Substitutions in a nanobody against a cotton protein

The target is a reverse transcriptase zinc-binding domain-containing protein from Gossypium, possibly a single domain of it.

Target sequence: MGIESFRWLVGNGQSILFWEDAWCGDRPLRVEFPRLFRLALNKKGKVIDFSISKGFKEVNWTDLFSRPLLEREVQMVSSLKEAVSNMILFPEVEDKLLWKHDSK

Starting nanobody, numbered sequentially along the chain: QVQLQESGGGLVQSGGSLRLSCAASRNILILNSIGWYRQAPGNQRELVASIIDRDIEVYVDSVKGRFTISRDIAENTVYLQMNSLNPEDTAVYYCKGGRLSRGTYYTYWGKGTQVTVSS

A model of the two together, with the target as the first chain:
């Protein structure tokens, strides 16, 4: 509801919902990838729960969904991978919720 | 479409500094990420530094404290200030932009600029 009013700055990824919270891109990943969200096994997971070695480059994305993916869904996963691929988690840094007018 | 053009590469002595520029053909605020990758001979292209979601700066460990990413929104330009360069920093440096829109991630690459650090 207030998605455009708040967003998260990722630190350790422990406070941020991977699918539901705005932490990657302009909108929650659930909104950007609704078909993948519907297929997701872990709809309530935190960002850290999806990471491997403090990042997302080693993630086996096909294991995250309830069935083998169709060709179009594989393309959607490729876009999801690209969207999160540069994010690095910092274990000693807390996640921060920001009001949009404070983010410059 | 966003076009990216790097400049500022060249030959520099070890311990020296260079500043790379990446000029974008459109407002860089439409990009969810913009930053720098590099590729040394025989290696895969790797992240160096990036600005994500307009605010978050990410650096690979090997350049932390030596490299600084910044931007000038009015000039549609992103910079990489590289200090304390060593020969291991020798690579082609690429500007990369990314935009997530309606479930599709659009990627834009520059052509690259060579950085060579001599002993």

All structures and outcomes here are computed by a model that predicts structure, and none comes from a binding measurement.

The first trial makes the substitution L100->P in CDR3 of the starting design, our initial incumbent, and it is predicted to be damaging. The binder's L100 rests against target E32 and F33, whereas the proline variant cannot be placed on the target with confidence. Proline has less reach than leucine and restricts the backbone, so it may both remove a hydrophobic contact and distort the loop.

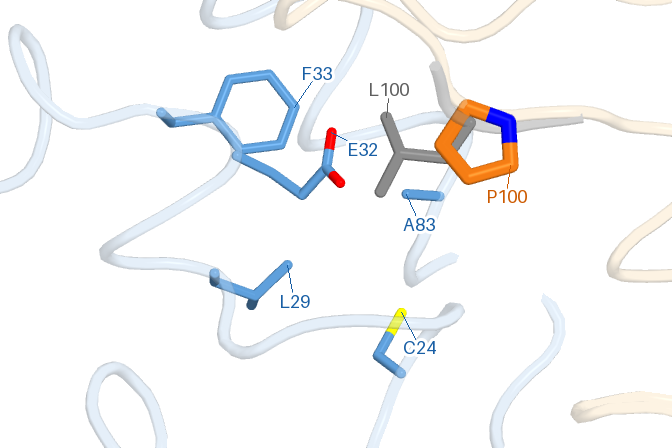
L100->P, laid onto the earlier design's pose near target C24, E32 and F33, with the old side chain gray, the new one orange and target residues blue. In every panel, a dashed line is a polar contact in that particular model; some don't hold up in repeat predictions, and the text doesn't count them.

With N32->D in CDR1, predicted affinity is lower. The asparagine only grazes target G25 and D26, yet the aspartate leaves the binding mode uncertain. Since the side chains are nearly the same size, a plausible cause is the new negative charge beside the target's D26.

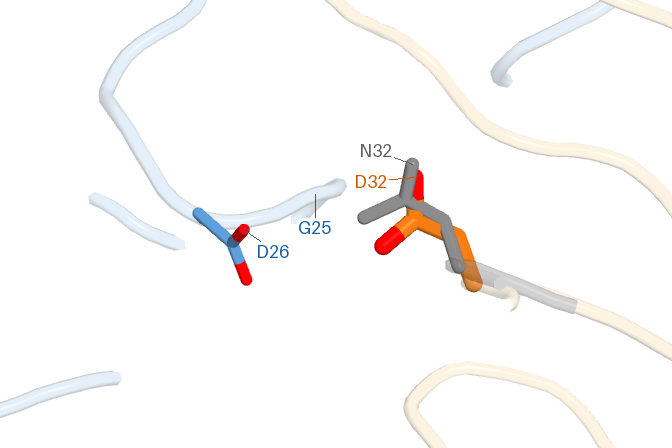
N32->D beside target G25 and D26.

D53->V, in CDR2, is predicted to be deleterious. The binder's aspartate lies against target C24 and hydrogen bonds to the backbone of G25, both in a loop. Valine's side chain cannot form hydrogen bonds, which may be why no reliable complex emerges.

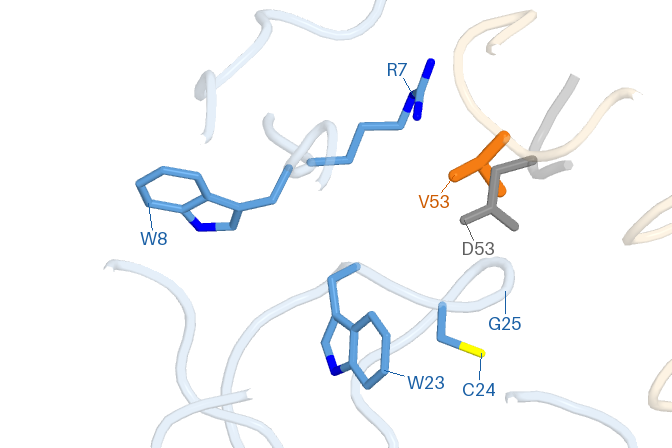
D53->V on the earlier design's pose, with target R7, W23, C24 and G25.

Next comes D55->P, also in CDR2, and computed binding goes down. The binder's D55 forms a salt bridge with R7 on a target strand, while the variant has no dependable placement. Proline removes the charge and constrains the backbone at once, and either could be responsible.

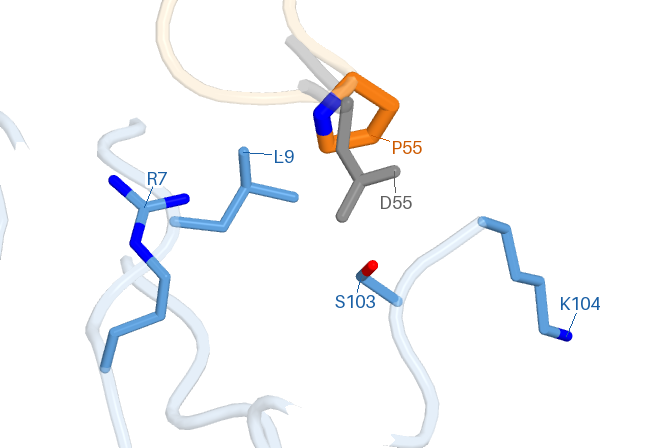
D55->P near target R7 and L9.

The pair D53->L/Y105->L is predicted to be damaging. It replaces the aspartate that bonds to target G25 and the CDR3 tyrosine that lies along target S79, E82 and A83, a helical surface, with its backbone hydrogen bonded to S79. The model cannot settle on a complex, and this trial alone cannot divide the blame.

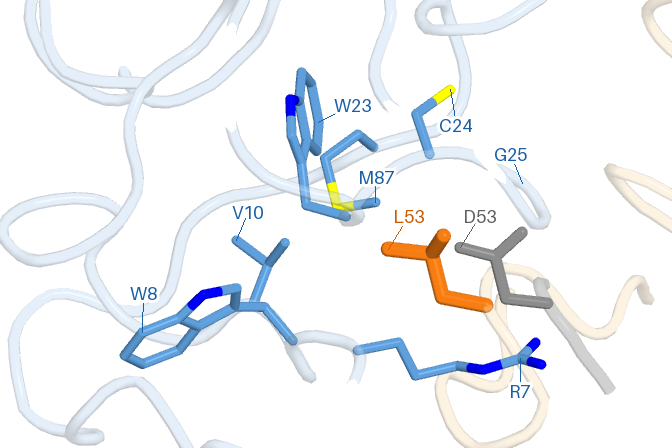
D53->L among target R7, W23, C24, G25 and M87.

For V58->A in CDR2, predicted affinity falls. The valine meets I88 in a target loop, and with alanine the nanobody's position becomes doubtful. Trimming the side chain probably weakens this small hydrophobic contact.

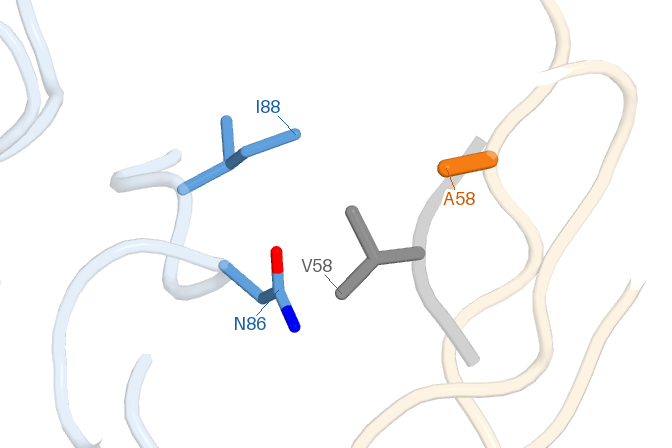
V58->A near target N86 and I88.

D53->L by itself is predicted to be deleterious. Again, no trustworthy complex replaces the one in which aspartate touches target C24 and bonds to G25. This substitution could therefore account for the earlier pair's result without Y105->L. Together with valine, it suggests that binder position 53 needs a polar group to meet the target's backbone.

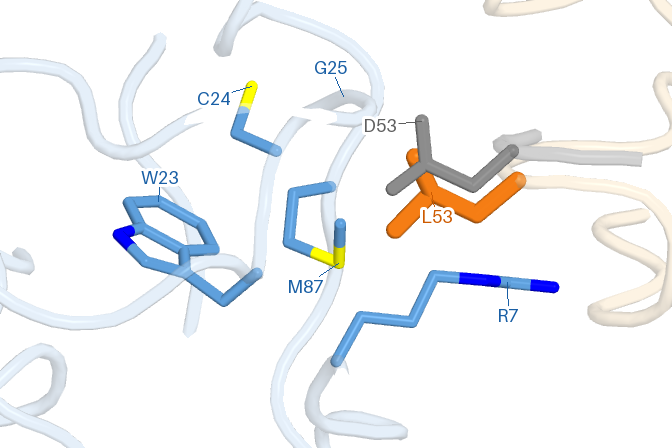
D53->L with target W23, C24, G25 and M87.

Two CDR3 substitutions, L100->F/G103->L, bring computed binding down. In the incumbent, L100 contacts target E32 and F33, and G103 hydrogen bonds to E32 through its backbone. The variant's placement is unreliable. Both new residues add bulk near the same target patch, so crowding is plausible, though neither can be singled out.

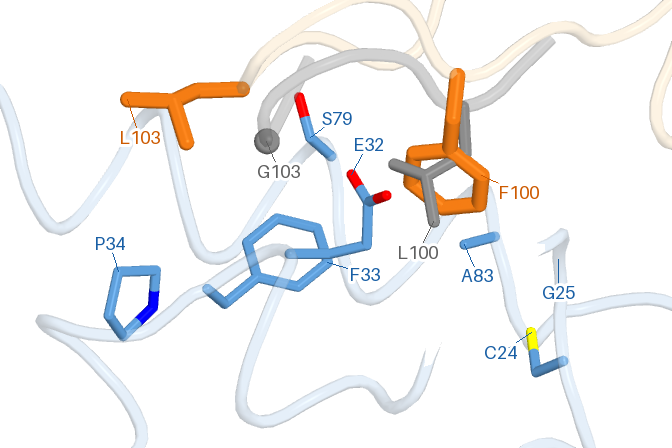
L100->F/G103->L laid onto the earlier design's pose, near target E32, F33 and P34.

G103->L/Y105->F is predicted to be damaging as well. The binder's glycine bonds to target E32 and its tyrosine covers S79, E82 and A83, but the variant yields no convincing arrangement. Phenylalanine keeps the aromatic ring, which makes the leucine shared with the previous trial the likelier suspect, without proving it.

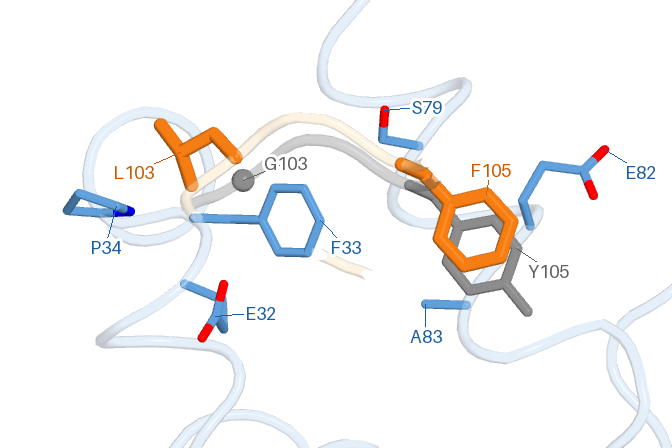
G103->L/Y105->F on the earlier design's pose, with target E32, F33, S79, E82 and A83.

D53->N is predicted to be advantageous. Where aspartate touches target C24 and bonds to G25, asparagine hydrogen bonds to the backbone of target W23, and its own backbone bonds to target R7. The neighboring binder residue R54 also comes to rest against R7. Unlike valine and leucine, asparagine stays polar, and unlike aspartate it can donate a hydrogen bond to a backbone carbonyl, which may explain its fit. This variant becomes the incumbent.

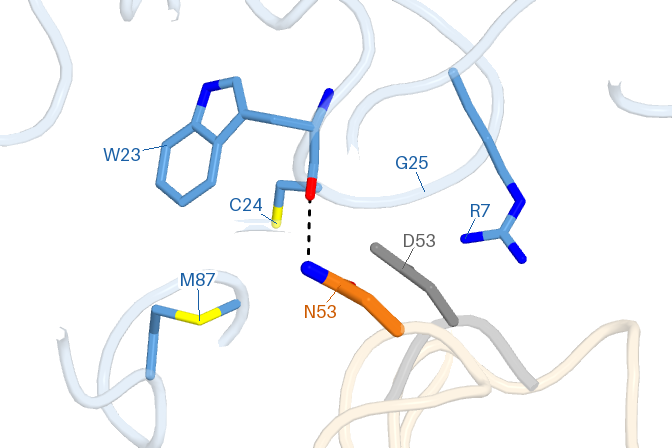
D53->N among target R7, W23, C24 and G25.

On that background, I56->M in CDR2 gives higher predicted affinity. Isoleucine contacts target L9, V10, M87 and F90 in the incumbent. Methionine keeps V10, M87 and F90 and trades L9 for I88. Its long, flexible side chain seems to follow this hydrophobic patch better than a branched one. The incumbent now carries D53->N/I56->M.

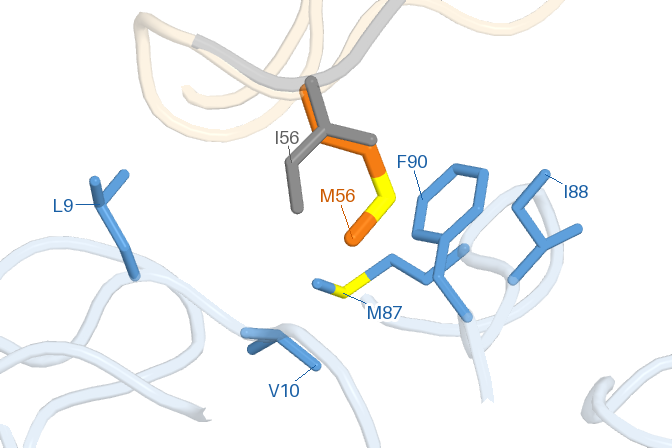
I56->M with target L9, V10, M87, I88 and F90.

After V58->Q/Y105->H, computed binding drops sharply. The binder's V58 contacts target I88 and its Y105 lies on S79, E82 and A83, whereas the variant cannot be positioned reliably. A polar amide may suit I88 poorly, and a smaller ring may cover less of the helix, but the two effects are not separated.

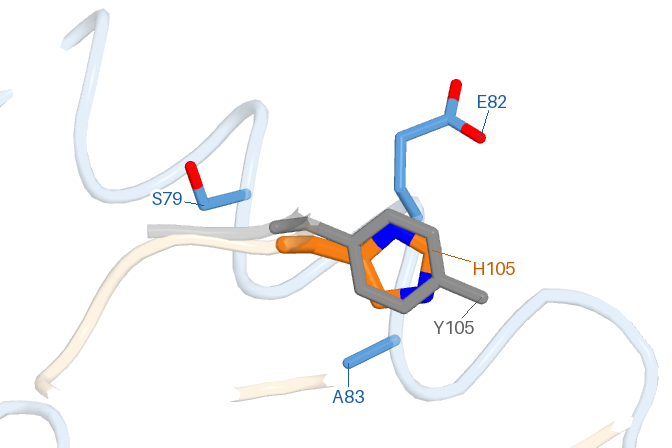
Y105->H beside target S79, E82 and A83.

L29->S in CDR1 is predicted to be neutral. The leucine just brushes S103 near the target's C terminus, and serine makes no lasting contact. So marginal a touch apparently contributes little, and the incumbent keeps L29.

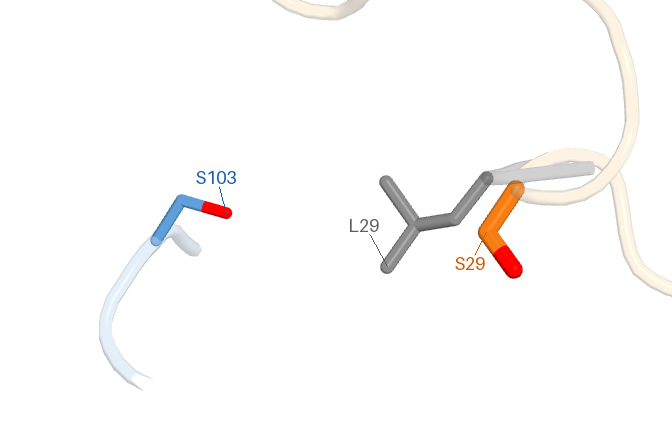
L29->S near target S103.

M56->V is predicted to be strongly deleterious. Methionine sits against target V10, M87, I88 and F90, while valine only skims L9, V10 and F90. The binder's D55 also loses a contact it has with target L9. The predicted order of methionine, isoleucine and then valine suggests that hydrophobic character is insufficient here without the length to reach the patch.

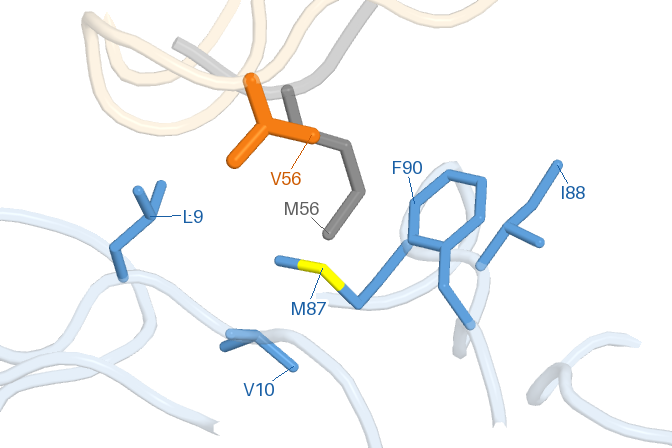
M56->V with target L9, V10, M87, I88 and F90.

S101->K in CDR3 is predicted to be tolerated, with essentially no change. Serine and lysine both make only glancing contact with target E32. A positive charge near a glutamate may look promising, but no salt bridge appears, and the substitution is not kept.

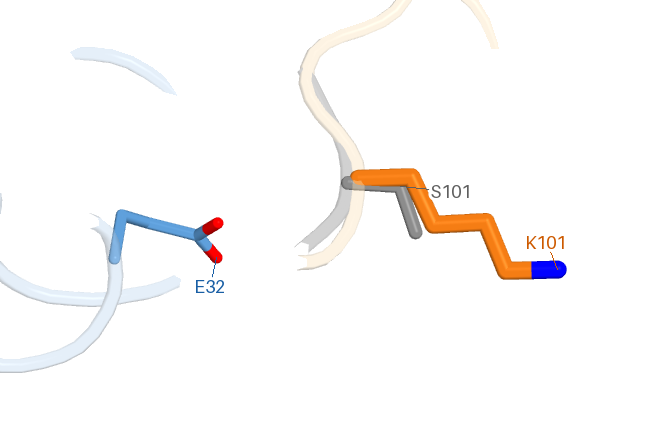
S101->K beside target E32.

With E57->M in CDR2, predicted affinity stays about the same. Glutamate is at the fringe of target F90, and methionine has no consistent partner. The binder's D55 again loses its contact with target L9, which suggests that this loss is not the main problem with M56->V. The incumbent is unchanged.

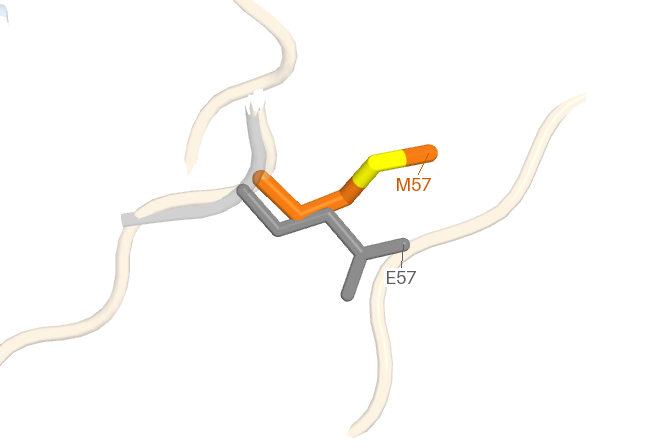
E57->M, with no target residue close enough to be drawn.

The combination N32->H/R54->H is predicted to be beneficial. In CDR1, asparagine has only a light touch on target C24 and G25, whereas histidine nestles against C24 and A83 and hydrogen bonds to the backbone of A83. In CDR2, arginine forms a salt bridge with target D26 but also presses against the like-charged R7. Its histidine replacement hydrogen bonds to D26 without that close positive pairing. The binder's N53 gains a contact with target M87 too. The benefit could come from better filling at 32, less repulsion at 54 or both, and the two substitutions enter the incumbent together.

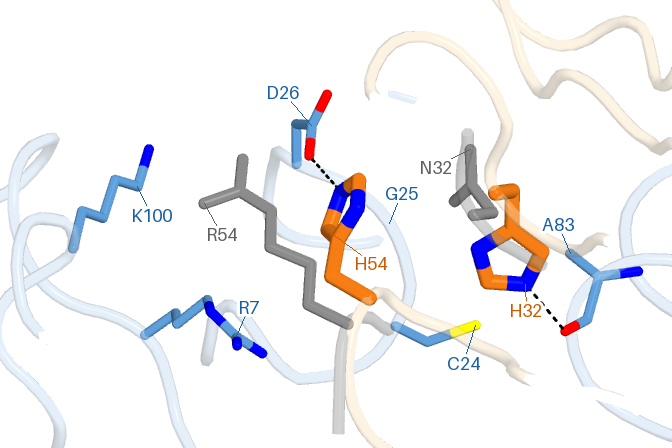
N32->H/R54->H with target R7, C24, G25, D26 and A83.

G103->K in CDR3 lowers computed binding greatly. Glycine bonds to target E32 through its backbone, and with lysine the model finds no credible complex, despite the opposite charges. Both pairs containing G103->L also fare worse, so this position may need glycine's small size or backbone freedom. The incumbent retains G103.

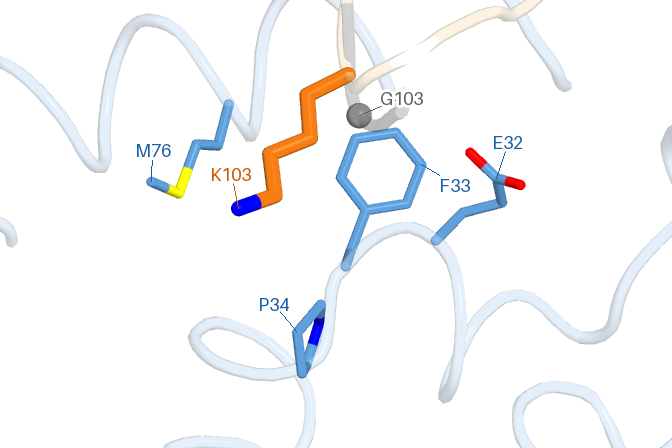
G103->K near target E32, F33, P34 and M76.

The best design overall carries N32->H/D53->N/R54->H/I56->M. Its predicted binding is far better than that of the starting nanobody, and its interface is modelled with confidence.

Final sequence: QVQLQESGGGLVQSGGSLRLSCAASRNILILHSIGWYRQAPGNQRELVASIINHDMEVYVDSVKGRFTISRDIAENTVYLQMNSLNPEDTAVYYCKGGRLSRGTYYTYWGKGTQVTVSS

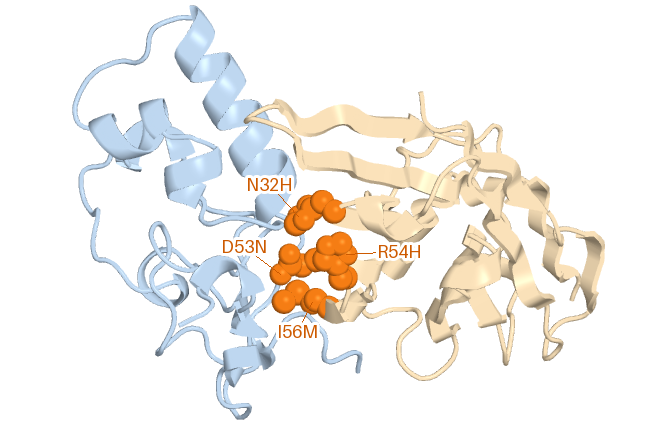
The whole final complex, with the target pale blue, the binder pale orange and the side chains that differ from the start as orange spheres.

Against this target, the predictions favor a CDR2 that is polar on one side and hydrophobic on the other. Binder position 53 does best with a small neutral amide, which in the final design bonds to the backbone of target W23 and G25 and contacts C24 and M87. Aspartate at 55 supplies the salt bridge to target R7. Position 56 prefers a long, flexible hydrophobic side chain for target V10, M87, I88 and F90, and valine at 58 adds to the cover of I88. Histidines at 32 and 54 are favored as a pair, one reaching target C24 and A83 and the other bonding to D26.

In CDR3, the predictions favor keeping L100 against target E32 and F33, and glycine at 103, whose backbone joins that of R102 in bonding to E32. The binder's Y105 covers the helical surface at target S79, E82 and A83, although it is never varied alone. Other modelled contacts go untested: binder Y37 bonds to target N86, I52 lies against N86 and M87, and K96 forms a salt bridge with E82.

The changes to avoid, according to the predictions, are aliphatic side chains at binder position 53, aspartate at 32, short side chains at 56, alanine at 58, proline at 55 or 100, and bulky replacements for G103. The peripheral positions 29, 57 and 101 accept the substitutions tried but offer no predicted gain.